# Substitutions in an antibody Fv modelled against an XRE family regulator

The target is an XRE family transcriptional regulator from Priestia, possibly a single domain of it.

Target sequence: MLWQEKAKTKLGKFLHKYDIPQSELHKWTNKYVSQTMISRMCVEKEYTPTTDKVNAILKALRKYVDNDVTYEDFWM

Starting Fv, numbered sequentially along each chain: VH: EVQLQQSGAELVKPGASVKLSCKASGYTYTFNPIHWVKQRPGQGLEWIGLIGRYSGYTYYNEKFKTRATLTVDKSSSTAYMQLSSLTSEDSAVYYCARLIAKRTSDIFDVWGTGTTVTVSS VL: QIVLTQSPALMAASPGEKVTITCSVSSSVSTRNLHWYQQKSETSPKPWIYGTSNLASGVPIRFSGSGSGTSYSLTISSLEAEDAATYYCQQVFELPFTFGGGTKLEIK

In silico complex, binder last:
Amino acid sequence: MLWQEKAKTKLGKFLHKYDIPQSELHKWTNKYVSQTMISRMCVEKEYTPTTDKVNAILKALRKYVDNDVTYEDFWM
Amino acid sequence: EVQLQQSGAELVKPGASVKLSCKASGYTYTFNPIHWVKQRPGQGLEWIGLIGRYSGYTYYNEKFKTRATLTVDKSSSTAYMQLSSLTSEDSAVYYCARLIAKRTSDIFDVWGTGTTVTVSS
Amino acid sequence: QIVLTQSPALMAASPGEKVTITCSVSSSVSTRNLHWYQQKSETSPKPWIYGTSNLASGVPIRFSGSGSGTSYSLTISSLEAEDAATYYCQQVFELPFTFGGGTKLEIK
Repeated sequence: MLWQEKAKTKLGKFLHKYDIPQSELHKWTNKYVSQTMISRMCVEKEYTPTTDKVNAILKALRKYVDNDVTYEDFWM
Repeated sequence: EVQLQQSGAELVKPGASVKLSCKASGYTYTFNPIHWVKQRPGQGLEWIGLIGRYSGYTYYNEKFKTRATLTVDKSSSTAYMQLSSLTSEDSAVYYCARLIAKRTSDIFDVWGTGTTVTVSS
Repeated sequence: QIVLTQSPALMAASPGEKVTITCSVSSSVSTRNLHWYQQKSETSPKPWIYGTSNLASGVPIRFSGSGSGTSYSLTISSLEAEDAATYYCQQVFELPFTFGGGTKLEIK
């Protein structure tokens, strides 16, 4: 309940649905996107990551989870 | 290639419990949540519940919530389902399946081969 | 919970015939969350059509899917003997996930 009703983003809900820890996603980006930044992406709906950080997240998710995810799935 | 290996057939008496296993193996991320599905002979498919293999979070179909218990051994990537207070209605094949995202559609892409449970008096 | 009703429950058709199987959903779901599985005797279900209309890997192009809202269908344009199986629709729009009762397709 608590995690679902507080400022959680589409990315945050996706990581929960697939049981992906933020620490694993951090590792999947070769530590390019910090855990603090991933946390913000998951809870702050108005946080606007830079294009290079977004691309790193999408590349990681495409490699390990769903090779068809797009920017629009998480940031529209 | 990802595979889900399920434990062997079970023959049990009414009132007993059984614990079924589902072990993931493969090249990529093996912590995808595992879902459990029941199929009685000659009948359709019924979703039992899910477990996240990393965190252990669970969600149950209310029909099974009091008698099914899902657990995980994270170190071996093995999910378990225990069914208690068995009756003849529990005689079925039990599948485990993983859920993946594909073009943002959540689909059960890999299924185990199933474990047959026979409850006989 | 969302109830899926498949029709017919059992049918038989000859090779070469067009076959249509329907799935009625008790409340509207997203097309990306309606799937079809094929199951043959003594085997586990296999993904067949996902997101209403996308063929899973290896599925012959004679299969197609369509629908929206509460009404979905699977069509085989020209039936082949190997298509004899039971077909299930599934929704993953909300928990609990639910399946249709299945359509058993036999070859005359």

All structures and binding effects described here are computed estimates that await experimental confirmation.

## Heavy-chain Leu99Tyr

The starting design is the first template. Its heavy-chain Leu99, in CDR-H3, only grazes target Tyr18. With Leu99Tyr, the predicted interface is far worse than the template's. The mutant cannot be placed reliably on the target, so its contacts are unknown. A larger, rigid ring may not fit beside target Tyr18.

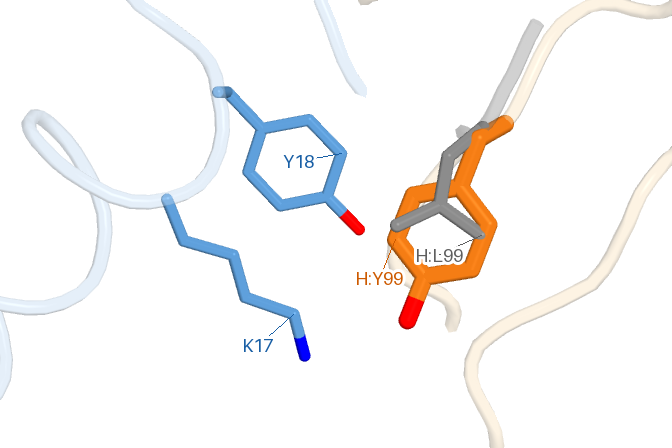
Heavy-chain Leu99Tyr near target Lys17 and Tyr18, with the old side chain in gray, the new one in orange and target residues in blue. Each close-up shows one of several predicted models, with close polar atoms joined by dashes; the text follows the consensus of the predictions, so the two can differ.

## Heavy-chain Ser55Thr and Tyr57Thr

In CDR-H2, heavy-chain Ser55 hydrogen-bonds to target Asp19 through both backbone and side chain. Heavy-chain Tyr57 lies against target His16 and Asp19 and hydrogen-bonds to the backbone of target His16 and Lys17.

Changing both to threonine is predicted to hurt binding severely, and no dependable binding mode emerges. Threonine lacks tyrosine's reach and adds a branch where serine meets the aspartate, so either substitution could be responsible.

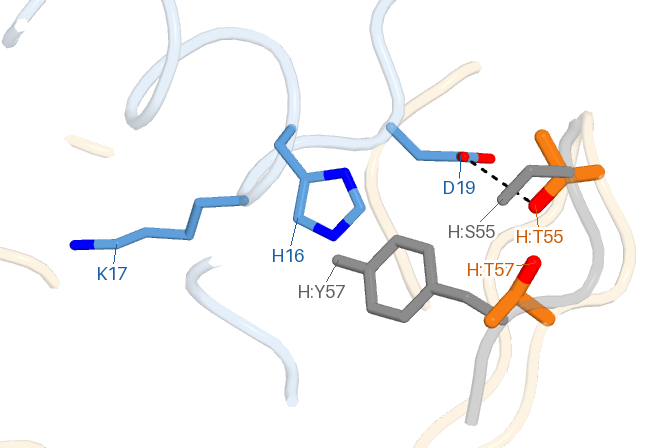
Heavy-chain Ser55Thr and Tyr57Thr with target His16, Lys17 and Asp19.

## Heavy-chain Asp106Asn

Heavy-chain Asp106, in CDR-H3, rests against target Lys17, forms a salt bridge with it and hydrogen-bonds to target Tyr18. Given Asp106Asn, predicted binding drops sharply, and the position of the Fv becomes uncertain. Asparagine keeps the size of aspartate but removes its charge, which suggests that the salt bridge matters.

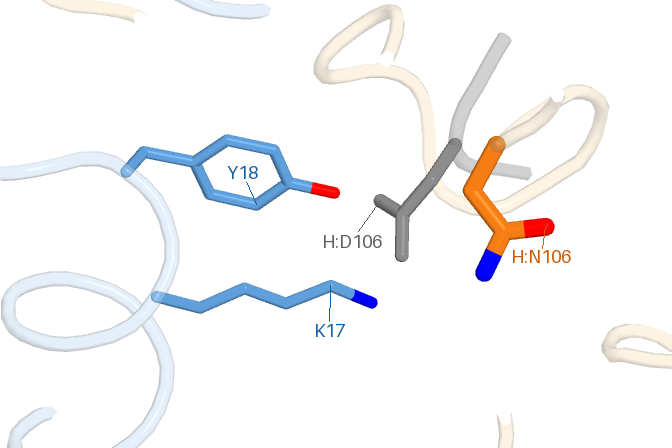
Heavy-chain Asp106Asn with target Lys17 and Tyr18.

## Heavy-chain Tyr54Leu and Tyr57Thr

Heavy-chain Tyr54, in CDR-H2, packs against target Pro21 and makes a backbone hydrogen bond to target Asp19. This mutant pairs Tyr54Leu with Tyr57Thr, which removes the ring lying on target His16.

The modelled interface is much poorer than the template's, with no trustworthy arrangement of the complex. Losing two aromatic rings probably costs packing surface, although their separate contributions cannot be resolved here.

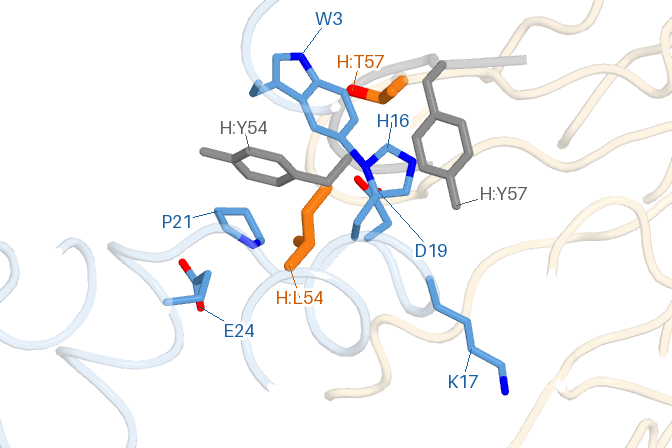
Heavy-chain Tyr54Leu and Tyr57Thr with target residues including His16, Lys17, Asp19 and Pro21.

## Heavy-chain Tyr54Ile

Here the heavy-chain tyrosine on target Pro21 is replaced alone, by isoleucine. The substitution is expected to hurt binding greatly, and the mutant has no well-defined placement. Aromatic faces stack well on proline rings, and a branched aliphatic side chain may be a poor substitute despite being hydrophobic.

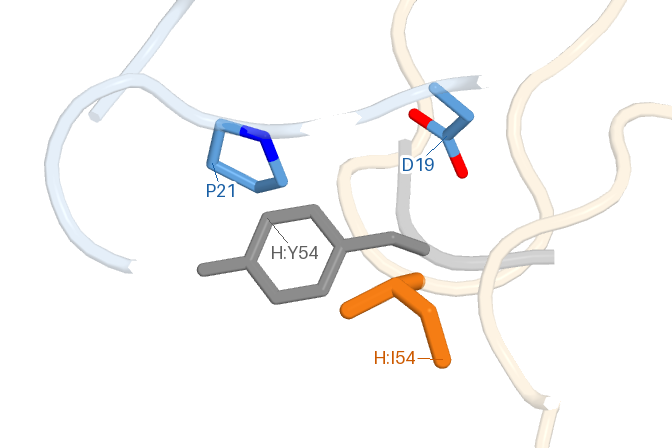
Heavy-chain Tyr54Ile with target Asp19 and Pro21.

## Heavy-chain Arg103Lys and Asp106Ser

Heavy-chain Arg103, in CDR-H3, packs against target Asp68, forms a salt bridge with it and makes a backbone hydrogen bond to target Asp66. Heavy-chain Asp106 is the partner of target Lys17 and Tyr18.

Given Arg103Lys and Asp106Ser together, predicted binding drops, and the complex is too uncertain to assign contacts. Lysine preserves a charge while serine removes one, so position 106 is the likelier cause, in line with Asp106Asn. It is unclear why this pair loses less than that single mutant.

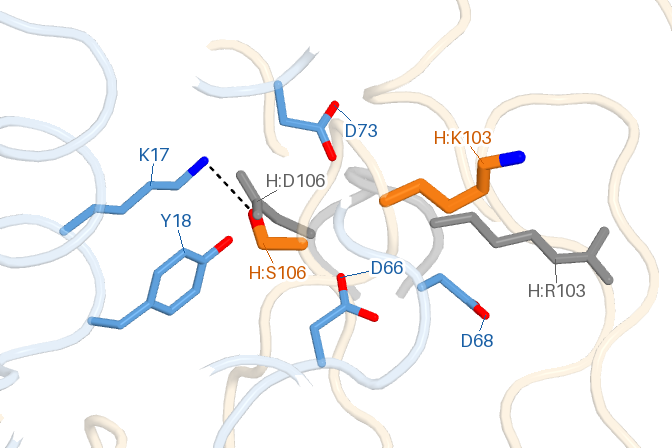
Heavy-chain Arg103Lys and Asp106Ser with target Lys17, Tyr18, Asp66, Asp68 and Asp73.

## Heavy-chain Arg53Met and Ala101Ser

Heavy-chain Arg53, in CDR-H2, contacts target Asp19 through a backbone hydrogen bond. Heavy-chain Ala101, in CDR-H3, sits among target Phe14, Tyr18 and Asp66, with its backbone bonded to that tyrosine. With Arg53Met and Ala101Ser, the predicted interface is better than the template's, and this mutant becomes the template.

Heavy-chain Met53 keeps the backbone bond. Heavy-chain Ser101 packs against the same three residues and hydrogen-bonds to target Asp66, though the backbone bond to target Tyr18 is no longer seen. Heavy-chain Tyr57 also gains contact with target Trp3. A small hydroxyl plausibly suits the neighbouring carboxylate, but neither substitution is tested alone, so the gain belongs to the pair.

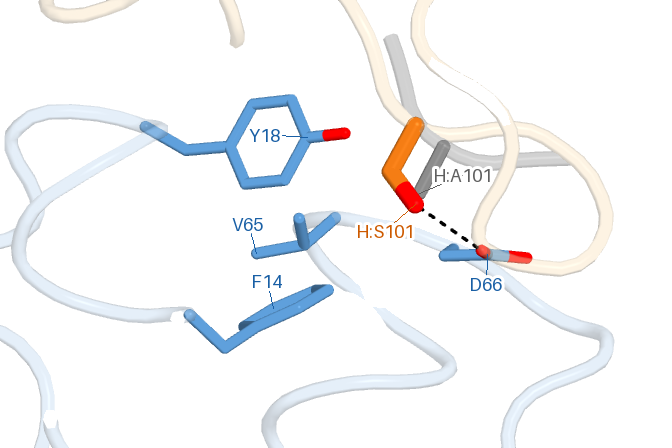
Heavy-chain Ala101Ser with target Phe14, Tyr18, Val65 and Asp66.

## Heavy-chain Ser101Thr

Heavy-chain Ser101, which touches target Phe14, Tyr18 and Asp66, next becomes threonine. The change is predicted to hurt binding heavily, and no credible complex results. Because the hydroxyl is retained, the likely problem is the added methyl group in a closely enclosed site.

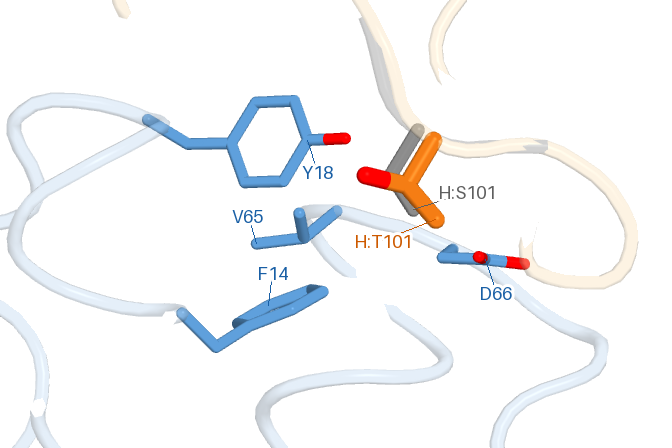
Heavy-chain Ser101Thr, laid onto the template's pose, with target Phe14, Tyr18, Val65 and Asp66.

## Heavy-chain Ser55His and Leu99Trp

In the template, heavy-chain Ser55 hydrogen-bonds to target Asp19, and heavy-chain Leu99 packs against target Tyr18. Given Ser55His and Leu99Trp, expected binding falls steeply, leaving the orientation of the Fv unresolved. Both substitutions add bulky rings. Crowding at position 99 would agree with Leu99Tyr, but losing the serine hydroxyl could also contribute.

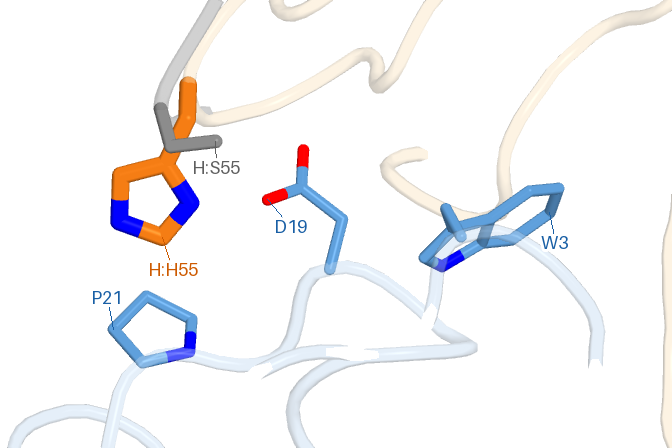
Heavy-chain Ser55His with target Trp3, Asp19 and Pro21.

## Heavy-chain Thr104Lys

Heavy-chain Thr104, in CDR-H3, makes a backbone hydrogen bond to target Asp66 and touches target Asp73. With Thr104Lys, the computed interface improves on the template's, and the substitution is carried forward.

The lysine keeps both contacts, adds packing against target Asp68 and forms a salt bridge with target Asp73. A long, positively charged side chain appears well matched to this cluster of aspartates.

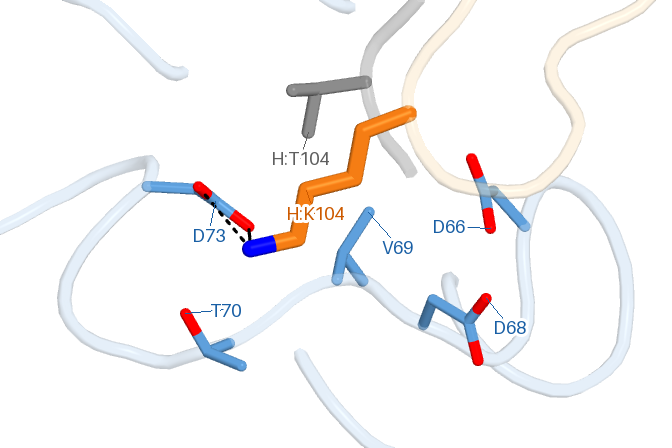
Heavy-chain Thr104Lys with target residues including Asp66, Asp68 and Asp73.

## Heavy-chain Tyr54Glu

Heavy-chain Tyr54, still on target Pro21 and bonded through its backbone to target Asp19, becomes glutamate. This is predicted to hurt binding.

The glutamate retains both contacts, but a hydrogen bond between heavy-chain Ser101 and target Tyr18, present in the current template, is lost. As with isoleucine, the missing aromatic face may be the cost, and a negative charge near target Asp19 could add repulsion.

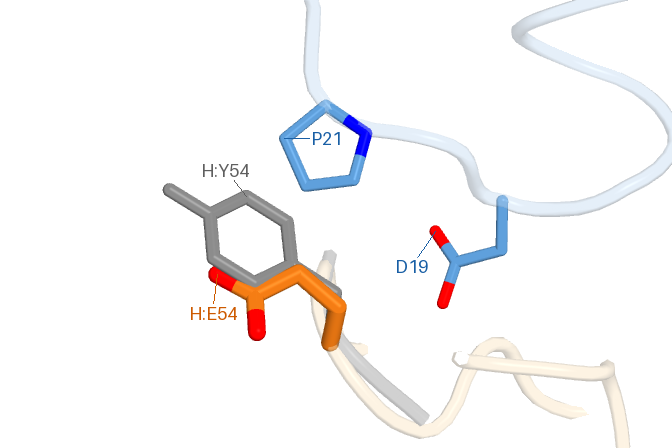
Heavy-chain Tyr54Glu with target Asp19 and Pro21.

## Heavy-chain Ser101Asn

In the template, heavy-chain Ser101 packs against and hydrogen-bonds to both target Tyr18 and Asp66. Given Ser101Asn, modelled binding drops.

The asparagine touches target Phe14 and Tyr18 and bonds to the latter through its backbone, but no longer engages target Asp66. Heavy-chain Lys104 also loses its packing on target Asp68. New contacts with target Trp3, from heavy-chain Leu99 and light-chain Leu95 and Phe97, do not compensate. The larger side chain seems to shift the Fv, supporting the view that position 101 has little spare room.

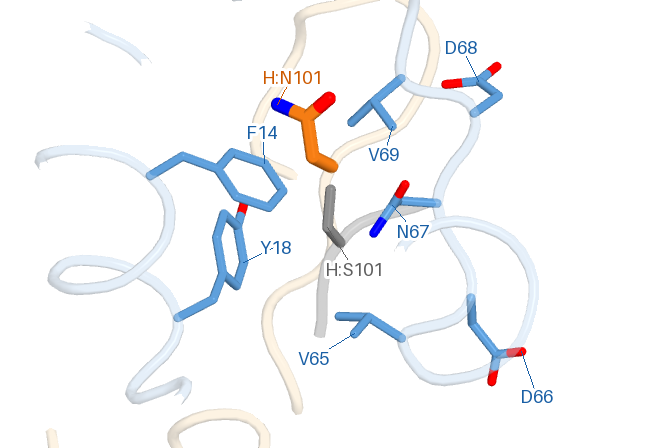
Heavy-chain Ser101Asn with target residues including Phe14, Tyr18, Asp66 and Asp68.

## Heavy-chain Asp106Gly

Heavy-chain Asp106 retains its salt bridge to target Lys17 and its hydrogen bond to target Tyr18. With Asp106Gly, the predicted interface is far inferior to the template's, and no reliable docking is found. Glycine offers no side chain for either interaction and may loosen the loop. Every replacement tried here removes the carboxylate and fares worse, pointing to a need for that group.

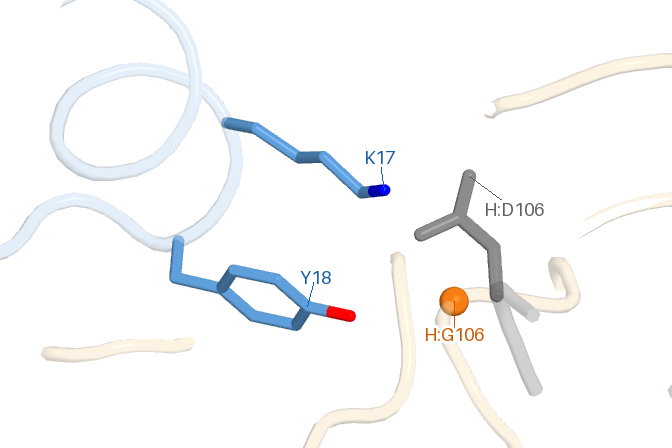
Heavy-chain Asp106Gly with target Lys17 and Tyr18.

## Heavy-chain Phe31Val and Gly52Phe

Heavy-chain Phe31, in CDR-H1, packs against target Pro21 and Glu24, while heavy-chain Gly52, in CDR-H2, only brushes target Asp19. Together, Phe31Val and Gly52Phe are expected to hurt binding badly, and the mutant's contacts cannot be determined. Valine may give up useful packing, or a wholly nonpolar ring may be unsuited to the surroundings of target Asp19. The pair does not distinguish these explanations.

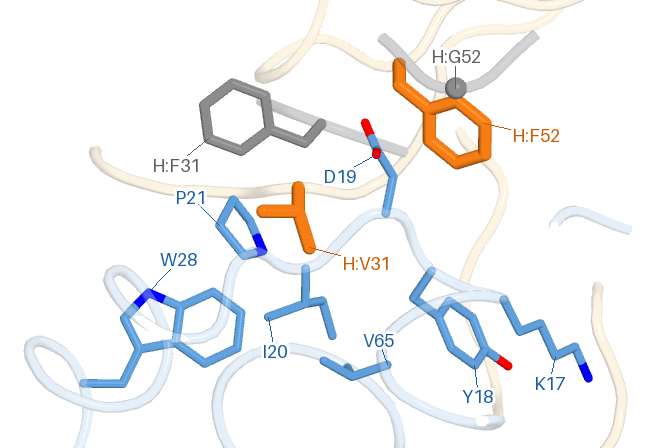
Heavy-chain Phe31Val and Gly52Phe with target residues including Lys17, Tyr18, Asp19 and Pro21.

## Heavy-chain Gly52His

Heavy-chain Gly52, with its marginal contact to target Asp19, is now changed alone. Given Gly52His, predicted binding rises, and this mutant becomes the template.

The histidine packs against target His16, Lys17 and Asp19 and hydrogen-bonds to the backbone of target Lys17, while heavy-chain Phe31 loses contact with target Glu24. The position evidently has room for a ring. Imidazole probably helps by filling that space while supplying a hydrogen bond that phenylalanine cannot make.

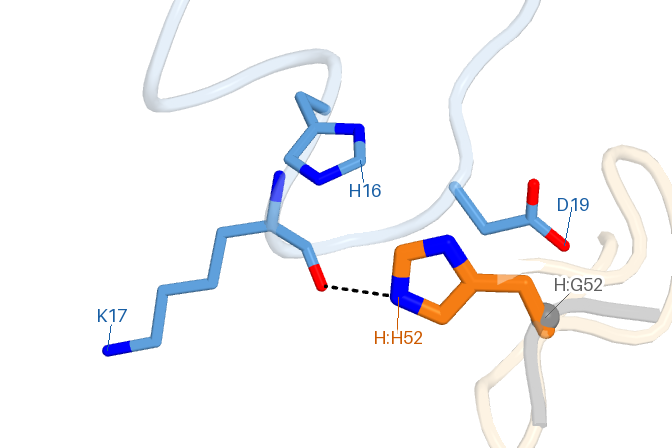
Heavy-chain Gly52His with target His16, Lys17 and Asp19.

## Heavy-chain Arg103His

In this template, heavy-chain Arg103 makes only faint contact with target Asp66 and Asp68. With Arg103His, the predicted interface is about equal to the template's, so arginine is retained. The histidine hydrogen-bonds to target Asp68 without a clear benefit, perhaps because heavy-chain Lys104 already engages this acidic patch.

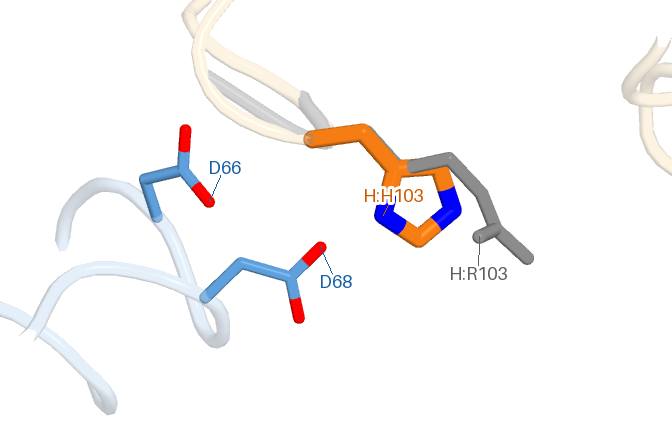
Heavy-chain Arg103His with target Asp66 and Asp68.

## Resulting design

The best design carries heavy-chain Gly52His, Arg53Met, Ala101Ser and Thr104Lys, with the light chain unchanged. Its interface is modelled with confidence and is predicted to be far better than that of the starting Fv.

Final sequence: VH: EVQLQQSGAELVKPGASVKLSCKASGYTYTFNPIHWVKQRPGQGLEWIGLIHMYSGYTYYNEKFKTRATLTVDKSSSTAYMQLSSLTSEDSAVYYCARLISKRKSDIFDVWGTGTTVTVSS VL: QIVLTQSPALMAASPGEKVTITCSVSSSVSTRNLHWYQQKSETSPKPWIYGTSNLASGVPIRFSGSGSGTSYSLTISSLEAEDAATYYCQQVFELPFTFGGGTKLEIK

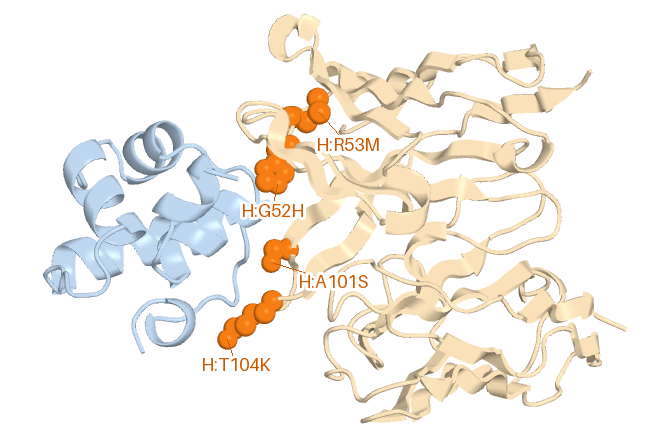
The whole final complex, with the target in pale blue, the binder in pale orange and the side chains that differ from the start as orange spheres.

## What the predictions favor against this target

The heavy chain carries the modelled interface across two patches. The first runs from the target's helical His16, Lys17 and Tyr18 into its loop residues Asp19 and Pro21. Here the predictions favor a polar ring at heavy-chain position 52, an aromatic side chain at 54 and aspartate at 106. The heavy-chain backbone at 53 to 55 bonds to target Asp19, while heavy-chain Pro33 and Leu99 pack against target Tyr18. Heavy-chain Ser55 and Tyr57 seem worth keeping, although they are only changed in pairs of substitutions. In the final model, that tyrosine lies on target Gln4 and His16.

The second patch is acidic, comprising target Asp66, Asp68 and Asp73. It favors a long, positive side chain at heavy-chain position 104, and position 103 then accepts arginine or histidine. Between the patches, heavy-chain position 101 suits a very small residue, with serine linking target Tyr18 and Asp66.

The predictions argue against removing the charge at heavy-chain position 106, replacing the ring at 54, placing bulky aromatics at 99 or growing 101 beyond serine.